Side-chain swaps in an antibody Fv designed against a DUF1033 protein

The target was a DUF1033 domain-containing protein from Nosocomiicoccus ampullae, possibly a single domain of it, with this sequence: MYEIVIITADYEGWWLFDEWREDVTLSHTFDNYETMKLKYDQIYKSLEDKYPSIKRGKYNIPAFFSCCEIEYCDDCDDDMQIYHSLVVLKDKKVIEIN

Its site combined strand residues with a helical surface and nearby loop positions. The binder was an antibody Fv of 223 residues, which began as: VH: EVQLVESGGGLVQPGKSLKLSCEASGFTFDSYDMHWVRQAPGRGLESVAYISDDGDSPKYADAVKGRFTVSRDNAKNLLFLQMNILKSEDTAMYYCARSDGFFDYWGQGTMVTVSS VL: DIQMTQSPSSLPASLGDRVTINCQASQDIYGNINWYQQKPGKAPKLLIYYGFLLSDGVPSRFSGSGSGRDSSFTISSLESEDIGSYYCQQTRKGIPTFGPGTKLEIK

This is the structural model for those sequences.
Amino acid sequence: MYEIVIITADYEGWWLFDEWREDVTLSHTFDNYETMKLKYDQIYKSLEDKYPSIKRGKYNIPAFFSCCEIEYCDDCDDDMQIYHSLVVLKDKKVIEIN
Amino acid sequence: EVQLVESGGGLVQPGKSLKLSCEASGFTFDSYDMHWVRQAPGRGLESVAYISDDGDSPKYADAVKGRFTVSRDNAKNLLFLQMNILKSEDTAMYYCARSDGFFDYWGQGTMVTVSS
Amino acid sequence: DIQMTQSPSSLPASLGDRVTINCQASQDIYGNINWYQQKPGKAPKLLIYYGFLLSDGVPSRFSGSGSGRDSSFTISSLESEDIGSYYCQQTRKGIPTFGPGTKLEIK
């Protein structure tokens, strides 16, 4: 089973902090790689068209962002950049997509 | 092709019970969270109940807590809603829907009417 | 439970108009709003998910945007087949909740 996930948080999604699943804002499940990859490419393109900036980290995970999308962090007493990170799982484990 | 088919609706008196079923086909049922959503005649959509893919994490709208129980049988591709102590305000079309954070497939609904 | 508000509740419009429907959550949902269209007697149909992604087969005249608590849904040029009711939905926190709906009608 393949799963496309978007993590929306004040951190880049490749960090995969212990509670990262609480920051998941989209989860899309597929039976096979080919169907998943087609949807991944569509979502990737849509995110690329919407957000002017992209960073990459572990597992080749892209984190999309706009400098205008900022949220106040009470714990940090500061404004934090919001990232939309596109992650793929196979059988509940993060995998790299090329 | 993905299909969801609800059944078990009907006319029932207040205070009575009814059990709805939803039969799923065309997808890996045990990989999806499942939802019951209702719509009273002429009214908007209202979430009723949710159950995680493994069946361990049910959640309920405040209006039905303590009266309704959602369950699933992943071996038979069935979702259930046990509705107890029915009230006139429970009168609605009841839909099942599968979820990936959005409801891309819905059944056609089964009508529940609670009337004296 | 997250409360969802939606405006307007009723929207008379002419063919070819640009139509905008607004939705607001009681808490931050990071723009994770879904939009559904419902025709009388039919199950709802998903149009937009994750705030701006088009569901398969949905025409490009439909669009969504939003951030934080606020979202909007736009039809760039209204067609007769677009008549129906529209619902926003959050699925980020707790049990999913829907907005009260907007009935889109031809003037």

Residues were numbered sequentially along each chain, not by an antibody convention. On the target, the strand portion of the site comprised Thr25 to Phe30, together with Ile6, Thr8, Glu71 and His84. The helical portion comprised Lys39, Gln42, Ile43, Ser46, Leu47 and Lys50, while Met1 and Asp31 lay in loops. All structures and outcomes described here were predicted by a model, and none was measured. Each design was made from, and compared with, the best one so far, called the reference.

1. The light-chain swap Y30K, in CDR-L1, gave a large predicted gain and became the reference. Tyr30 had rested against target Thr8 and Glu71 and hydrogen-bonded to the latter, whereas Lys30 made no lasting contact in this model. Light-chain Tyr50 also lost its hydrogen bond to target His84. A positive charge may have suited the neighbourhood of Glu71 on this acidic target, but the modelled contacts did not explain the gain.

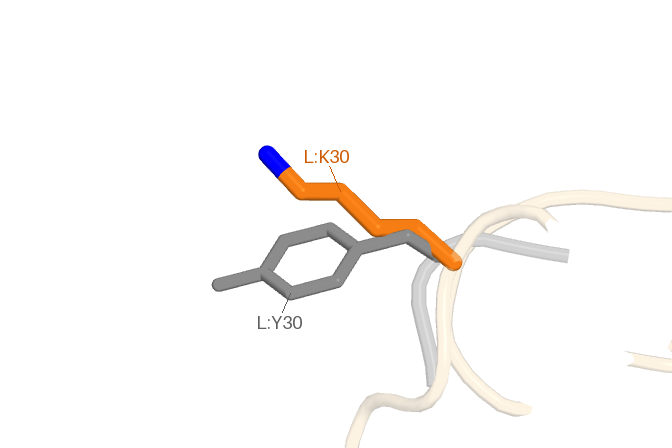
Light-chain Y30K, with the old binder laid onto the new pose, the old side chain in gray and the new in orange; target residues, blue in other close-ups, were too distant to draw. The close-ups each come from a single predicted structure, whose polar contacts are dashed; only those that persist from model to model count as bonds in the text.

2. A predicted loss followed the heavy-chain swap T28E in CDR-H1. In the reference, Thr28 lay against target Met1 and hydrogen-bonded to target Asp31. Glutamate kept the Met1 contact but placed a negative charge beside Asp31. Trading a hydrogen bond for repulsion between carboxylates was the likely cost, and threonine was retained.

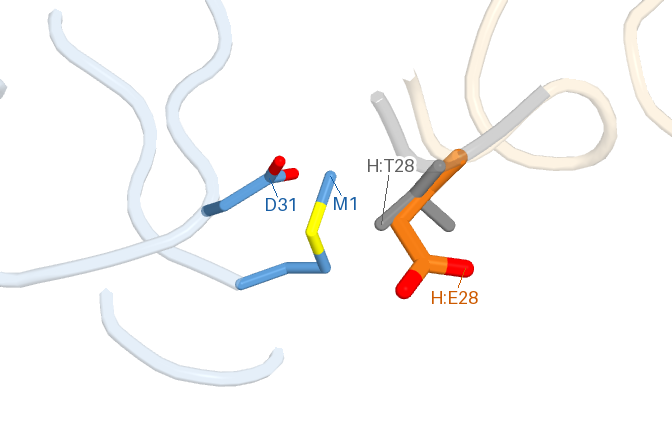
Heavy-chain T28E with target Met1 and Asp31.

3. The light-chain framework swap Y49L caused a large predicted loss. Tyr49 had packed against target Leu26, and with leucine in its place the Fv could not be positioned reliably on the target. Leucine is hydrophobic but shorter and has no flat ring, which suggested that shape mattered here. The reference was unchanged.

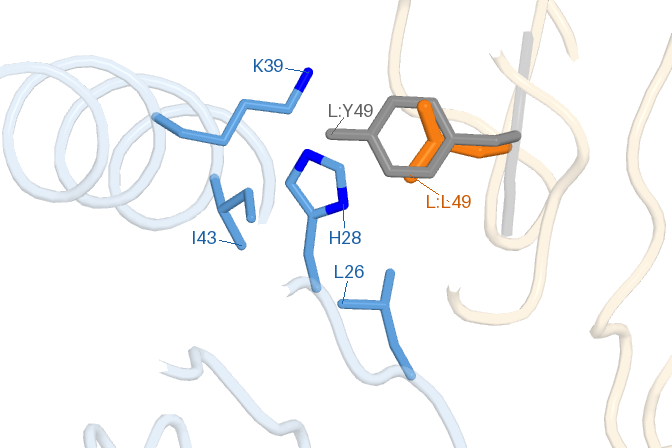
Light-chain Y49L with target Leu26, His28, Lys39 and Ile43.

4. In CDR-H3, heavy-chain F102Q also brought a large predicted loss and was dropped. The phenylalanine ring had lain against target Leu26 and His28, whereas the glutamine design yielded no dependable binding arrangement. A flexible, polar amide was probably a poor substitute for a broad nonpolar surface next to a leucine and a histidine ring.

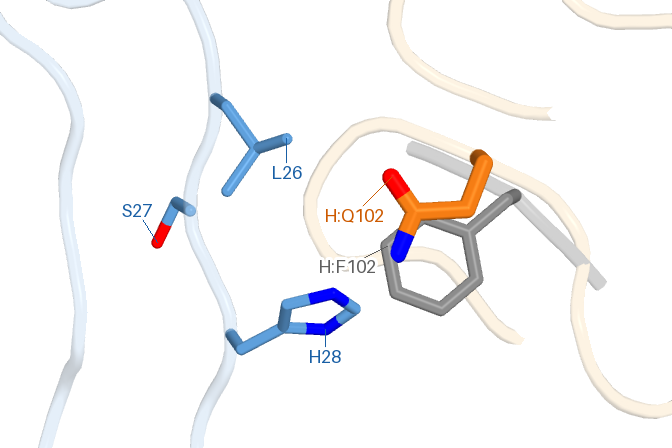
Heavy-chain F102Q with target Leu26, Ser27 and His28.

5. Heavy-chain D100N, in the same loop, produced a large predicted loss. Asp100 had contacted target His28 and Thr29, hydrogen-bonding to the backbone and side chain of Thr29. Asparagine kept the His28 contact and the backbone bond, but neither packed against Thr29 nor bonded to its hydroxyl. Because the two residues are nearly the same size, the result pointed to the charged carboxylate, a stronger hydrogen-bond acceptor than an amide. Aspartate stayed.

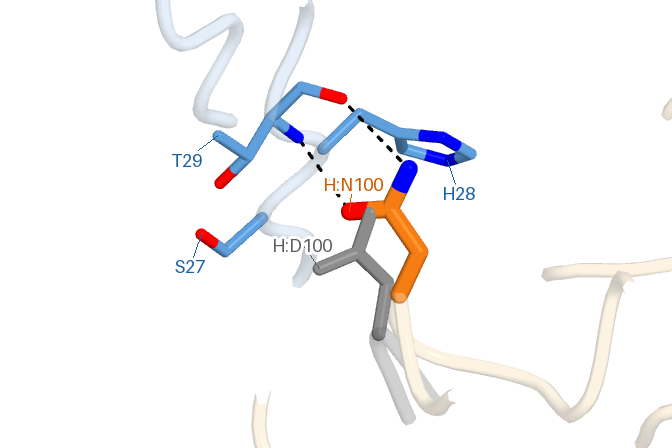
Heavy-chain D100N with target Ser27, His28 and Thr29.

6. The predicted loss was again large for heavy-chain F102I in CDR-H3. Isoleucine still touched target His28 but no longer reached Leu26, and heavy-chain Asp100 lost its hydrogen bond to the side chain of target Thr29. Light-chain Tyr50 regained its bond to target His84, which did not compensate. Taken with the glutamine design, this implied that hydrophobicity alone was insufficient and that the ring was needed to span Leu26 and His28. Phe102 was kept.

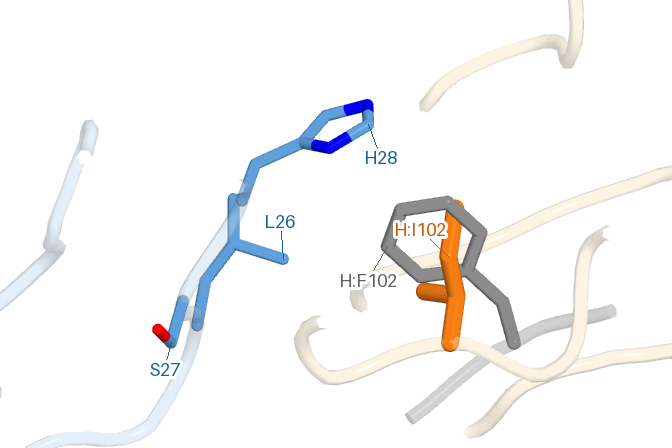
Heavy-chain F102I with target Leu26, Ser27 and His28.

7. Heavy-chain S31N, in CDR-H1, yielded a predicted gain and joined light-chain Y30K in the reference. Serine had only grazed target Met1 and Thr29, whereas asparagine settled against both, although heavy-chain Thr28 gave up its own packing on Met1. The somewhat longer side chain plausibly filled a gap while staying polar enough for this part of the site.

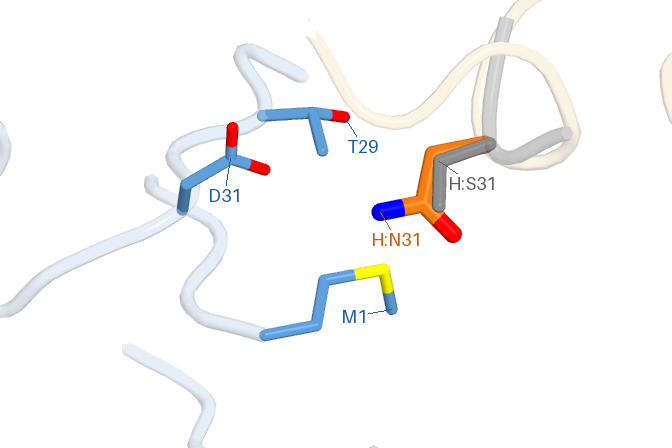
Heavy-chain S31N with target Met1, Thr29 and Asp31.

8. Lengthening the CDR-H3 acid with heavy-chain D100E led to a predicted loss. Glutamate preserved the packing on target Ser27, His28 and Thr29 and the hydrogen bonds to Thr29, and it added a bond to His28. In heavy-chain CDR-H1, however, Thr28 lost its bond to target Asp31, Asn31 its packing on target Met1, and Tyr32 its bond to the target Thr29 backbone. The extra methylene may have displaced the neighbouring loop from the target, outweighing the new local bond. The swap was not carried forward.

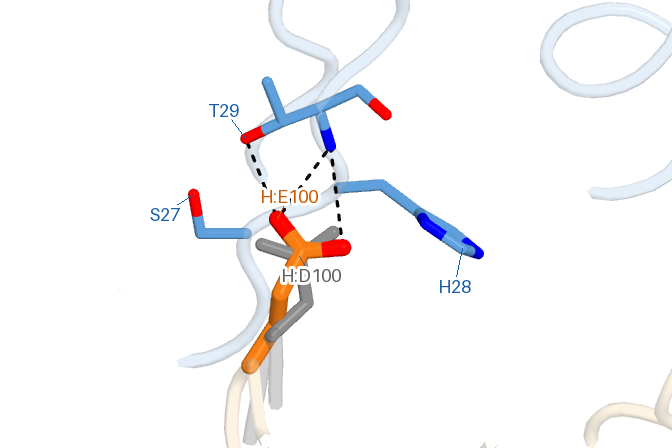
Heavy-chain D100E with target Ser27, His28 and Thr29.

9. Heavy-chain N31Q, in CDR-H1, resulted in a predicted loss. Asparagine had contacted target Met1 and Thr29, but glutamine held only Met1. With serine apparently too short and glutamine too long to sit against Thr29, an intermediate length seemed to fit best, and Asn31 remained in the reference.

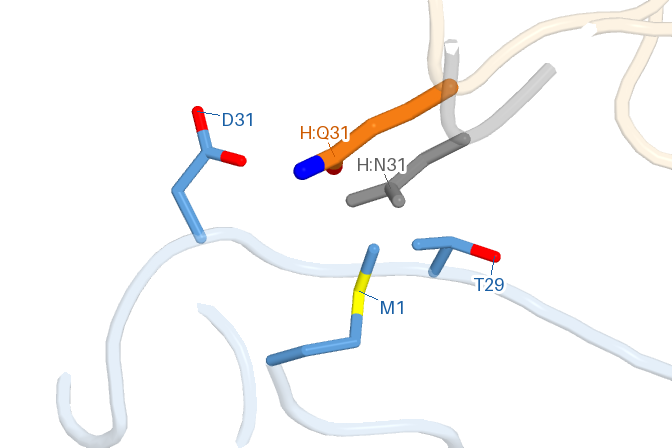
Heavy-chain N31Q with target Met1, Thr29 and Asp31.

10. A predicted gain came from the light-chain framework swap Y49F, which was added to the reference. Tyrosine had by then been packing against target Leu26 and His28, and phenylalanine did the same, so the contacts alone did not account for the difference. The hydroxyl had formed no hydrogen bond to the target. Removing it may have avoided the cost of partly burying an unpaired polar group while preserving the ring.

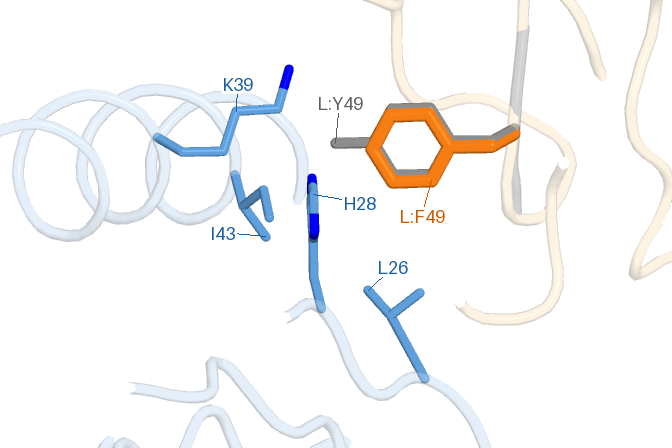
Light-chain Y49F with target Leu26, His28, Lys39 and Ile43.

11. The same chemical change one residue along, light-chain Y50F in CDR-L2, gave a large predicted loss. Tyr50 had nestled against target Ile6, Thr25 and Leu26 and hydrogen-bonded to Thr8 and Thr25. Without the hydroxyl, the model found no convincing placement for the Fv. Unlike the hydroxyl at light-chain position 49, this one had polar partners on the target and probably anchored the ring. Tyr50 was retained.

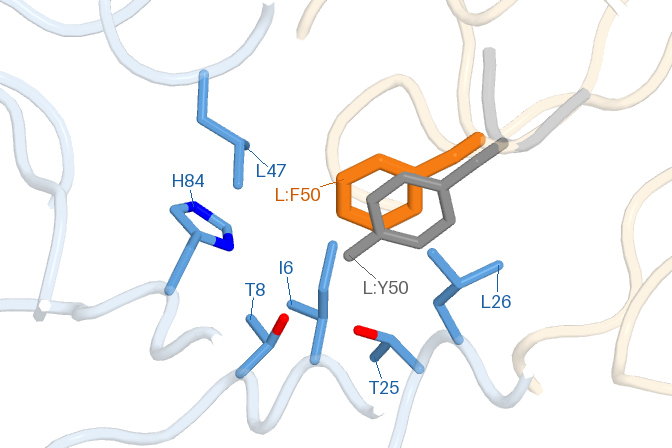
Light-chain Y50F with target Ile6, Thr8, Thr25, Leu26, Leu47 and His84.

12. Heavy-chain Y32S, in CDR-H1, incurred a large predicted loss and was set aside. Tyr32 had leaned on target Thr29 and hydrogen-bonded to its backbone, while the serine complex was too uncertain for contacts to be assigned. Serine also carries a hydroxyl, but presumably could neither present it at the same distance nor replace the packing of the ring.

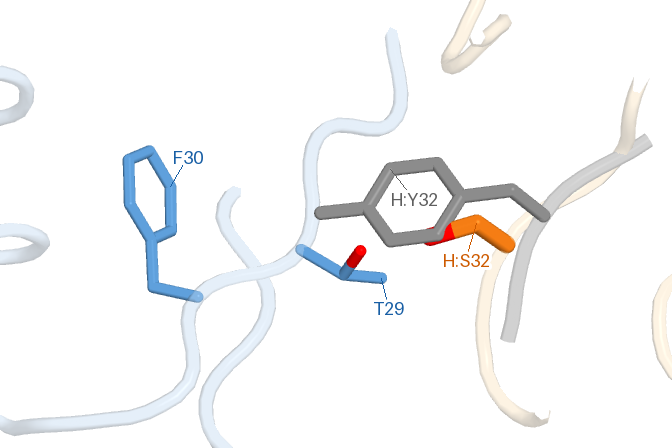
Heavy-chain Y32S with target Thr29 and Phe30.

13. Removing that side chain altogether, with heavy-chain Y32G, likewise caused a large predicted loss. No reliable complex emerged, and glycine offered no side chain to reproduce the packing and hydrogen bond at target Thr29. It may also have loosened CDR-H1, although the serine result made the missing tyrosine the simpler explanation. The reference stood.

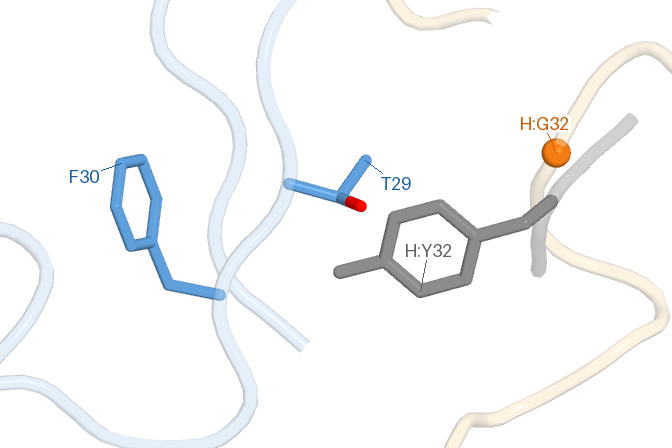
Heavy-chain Y32G with target Thr29 and Phe30.

14. With light-chain F49P in the framework, the predicted loss was large. Phe49 had covered target Leu26 and His28, whereas the proline design could not be placed with confidence. Proline removes the aromatic surface, restricts the backbone and lacks an amide hydrogen, so it may also have distorted the approach to CDR-L2. Phenylalanine stayed.

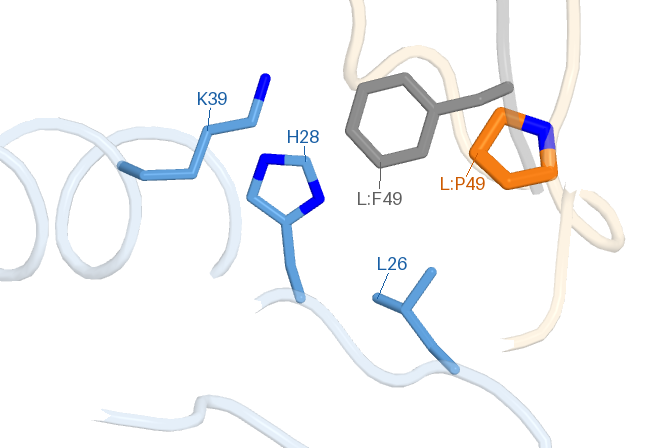
Light-chain F49P with target Leu26, His28 and Lys39.

15. Light-chain F49L, at the same framework position, ended in a large predicted loss and was discarded. The ring's contacts with target Leu26 and His28 gave way to an uncertain binding arrangement. Leucine had now fared poorly against both tyrosine and phenylalanine, which strengthened the inference that this position needed an aromatic ring.

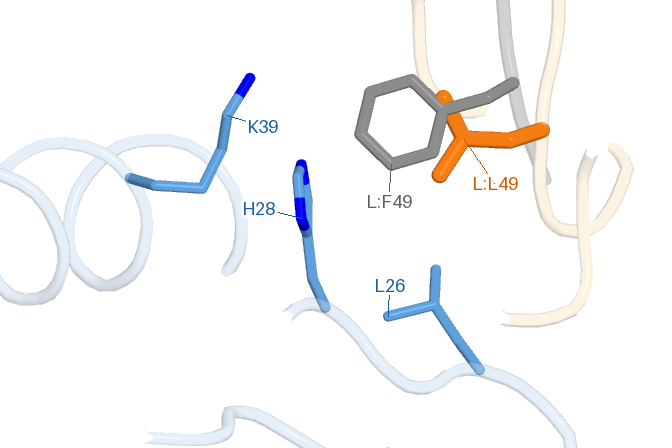
Light-chain F49L with target Leu26, His28 and Lys39.

16. In CDR-L2, light-chain D56Y produced a predicted loss. Asp56 had formed a salt bridge with Lys39 on the target helix, and tyrosine merely brushed that lysine. The larger, neutral side chain apparently supplied too little packing to make up for the charge pair, so the reference kept Asp56.

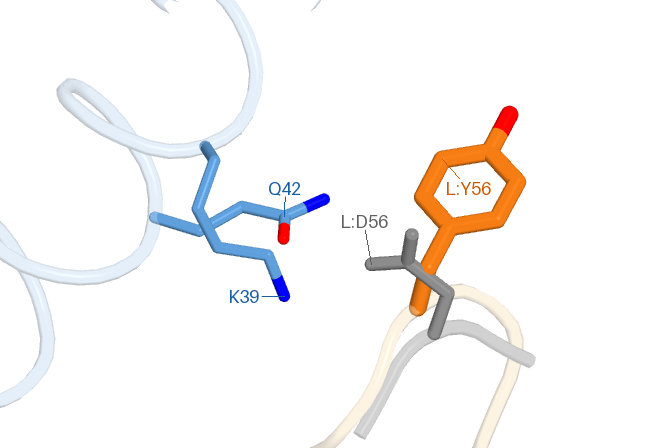
Light-chain D56Y with target Lys39 and Gln42.

The best design overall was design 10, which combined light-chain Y30K and Y49F with heavy-chain S31N. It showed a large predicted gain over the starting Fv and had a confidently modelled interface. Its sequence was: VH: EVQLVESGGGLVQPGKSLKLSCEASGFTFDNYDMHWVRQAPGRGLESVAYISDDGDSPKYADAVKGRFTVSRDNAKNLLFLQMNILKSEDTAMYYCARSDGFFDYWGQGTMVTVSS VL: DIQMTQSPSSLPASLGDRVTINCQASQDIKGNINWYQQKPGKAPKLLIFYGFLLSDGVPSRFSGSGSGRDSSFTISSLESEDIGSYYCQQTRKGIPTFGPGTKLEIK

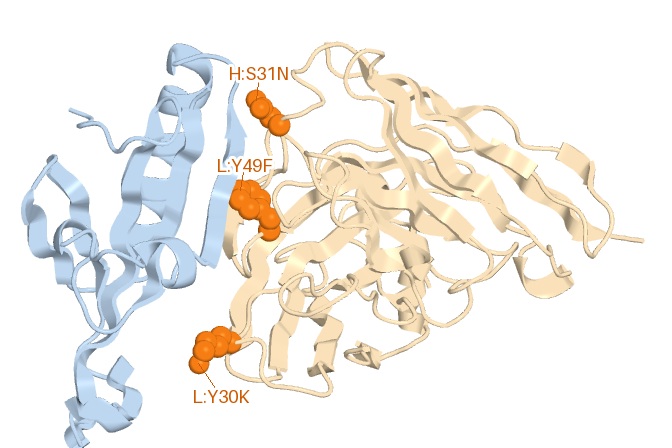
The whole final complex, with the target in pale blue, the binder in pale orange and the side chains that differ from the start as orange spheres.

The predictions favored a binder that set aromatic rings along the target strand from Thr25 to Thr29. Heavy-chain Phe102 and light-chain Phe49 shared target Leu26 and His28, and every non-aromatic replacement tried gave a large predicted loss. Tyrosine was favored where it could hydrogen-bond: at light-chain position 50, to target Thr8 and Thr25, and at heavy-chain position 32, to the target Thr29 backbone.

Around these rings, the models preferred compact polar side chains on the heavy chain: Asp100 against target His28 and Thr29, Asn31 against target Met1, and Thr28 bonded to target Asp31. On the light chain they preferred complementary charges, with Asp56 opposite target Lys39 and Lys30 opposite target Glu71. The latter salt bridge appeared in the final model, though not when the lysine was introduced. Light-chain Phe52 lay against target Ser46, Leu47 and Lys50, and light-chain Leu53 against target Ile43, but neither was varied, so their importance was untested.

The predictions argued against replacing the rings at light-chain position 49 or heavy-chain positions 32 and 102 with non-aromatic residues, and against removing the hydroxyl of light-chain Tyr50. They also disfavored neutralizing heavy-chain Asp100 or light-chain Asp56, placing an acid beside target Asp31, and lengthening heavy-chain Asn31 or Asp100 by even one methylene.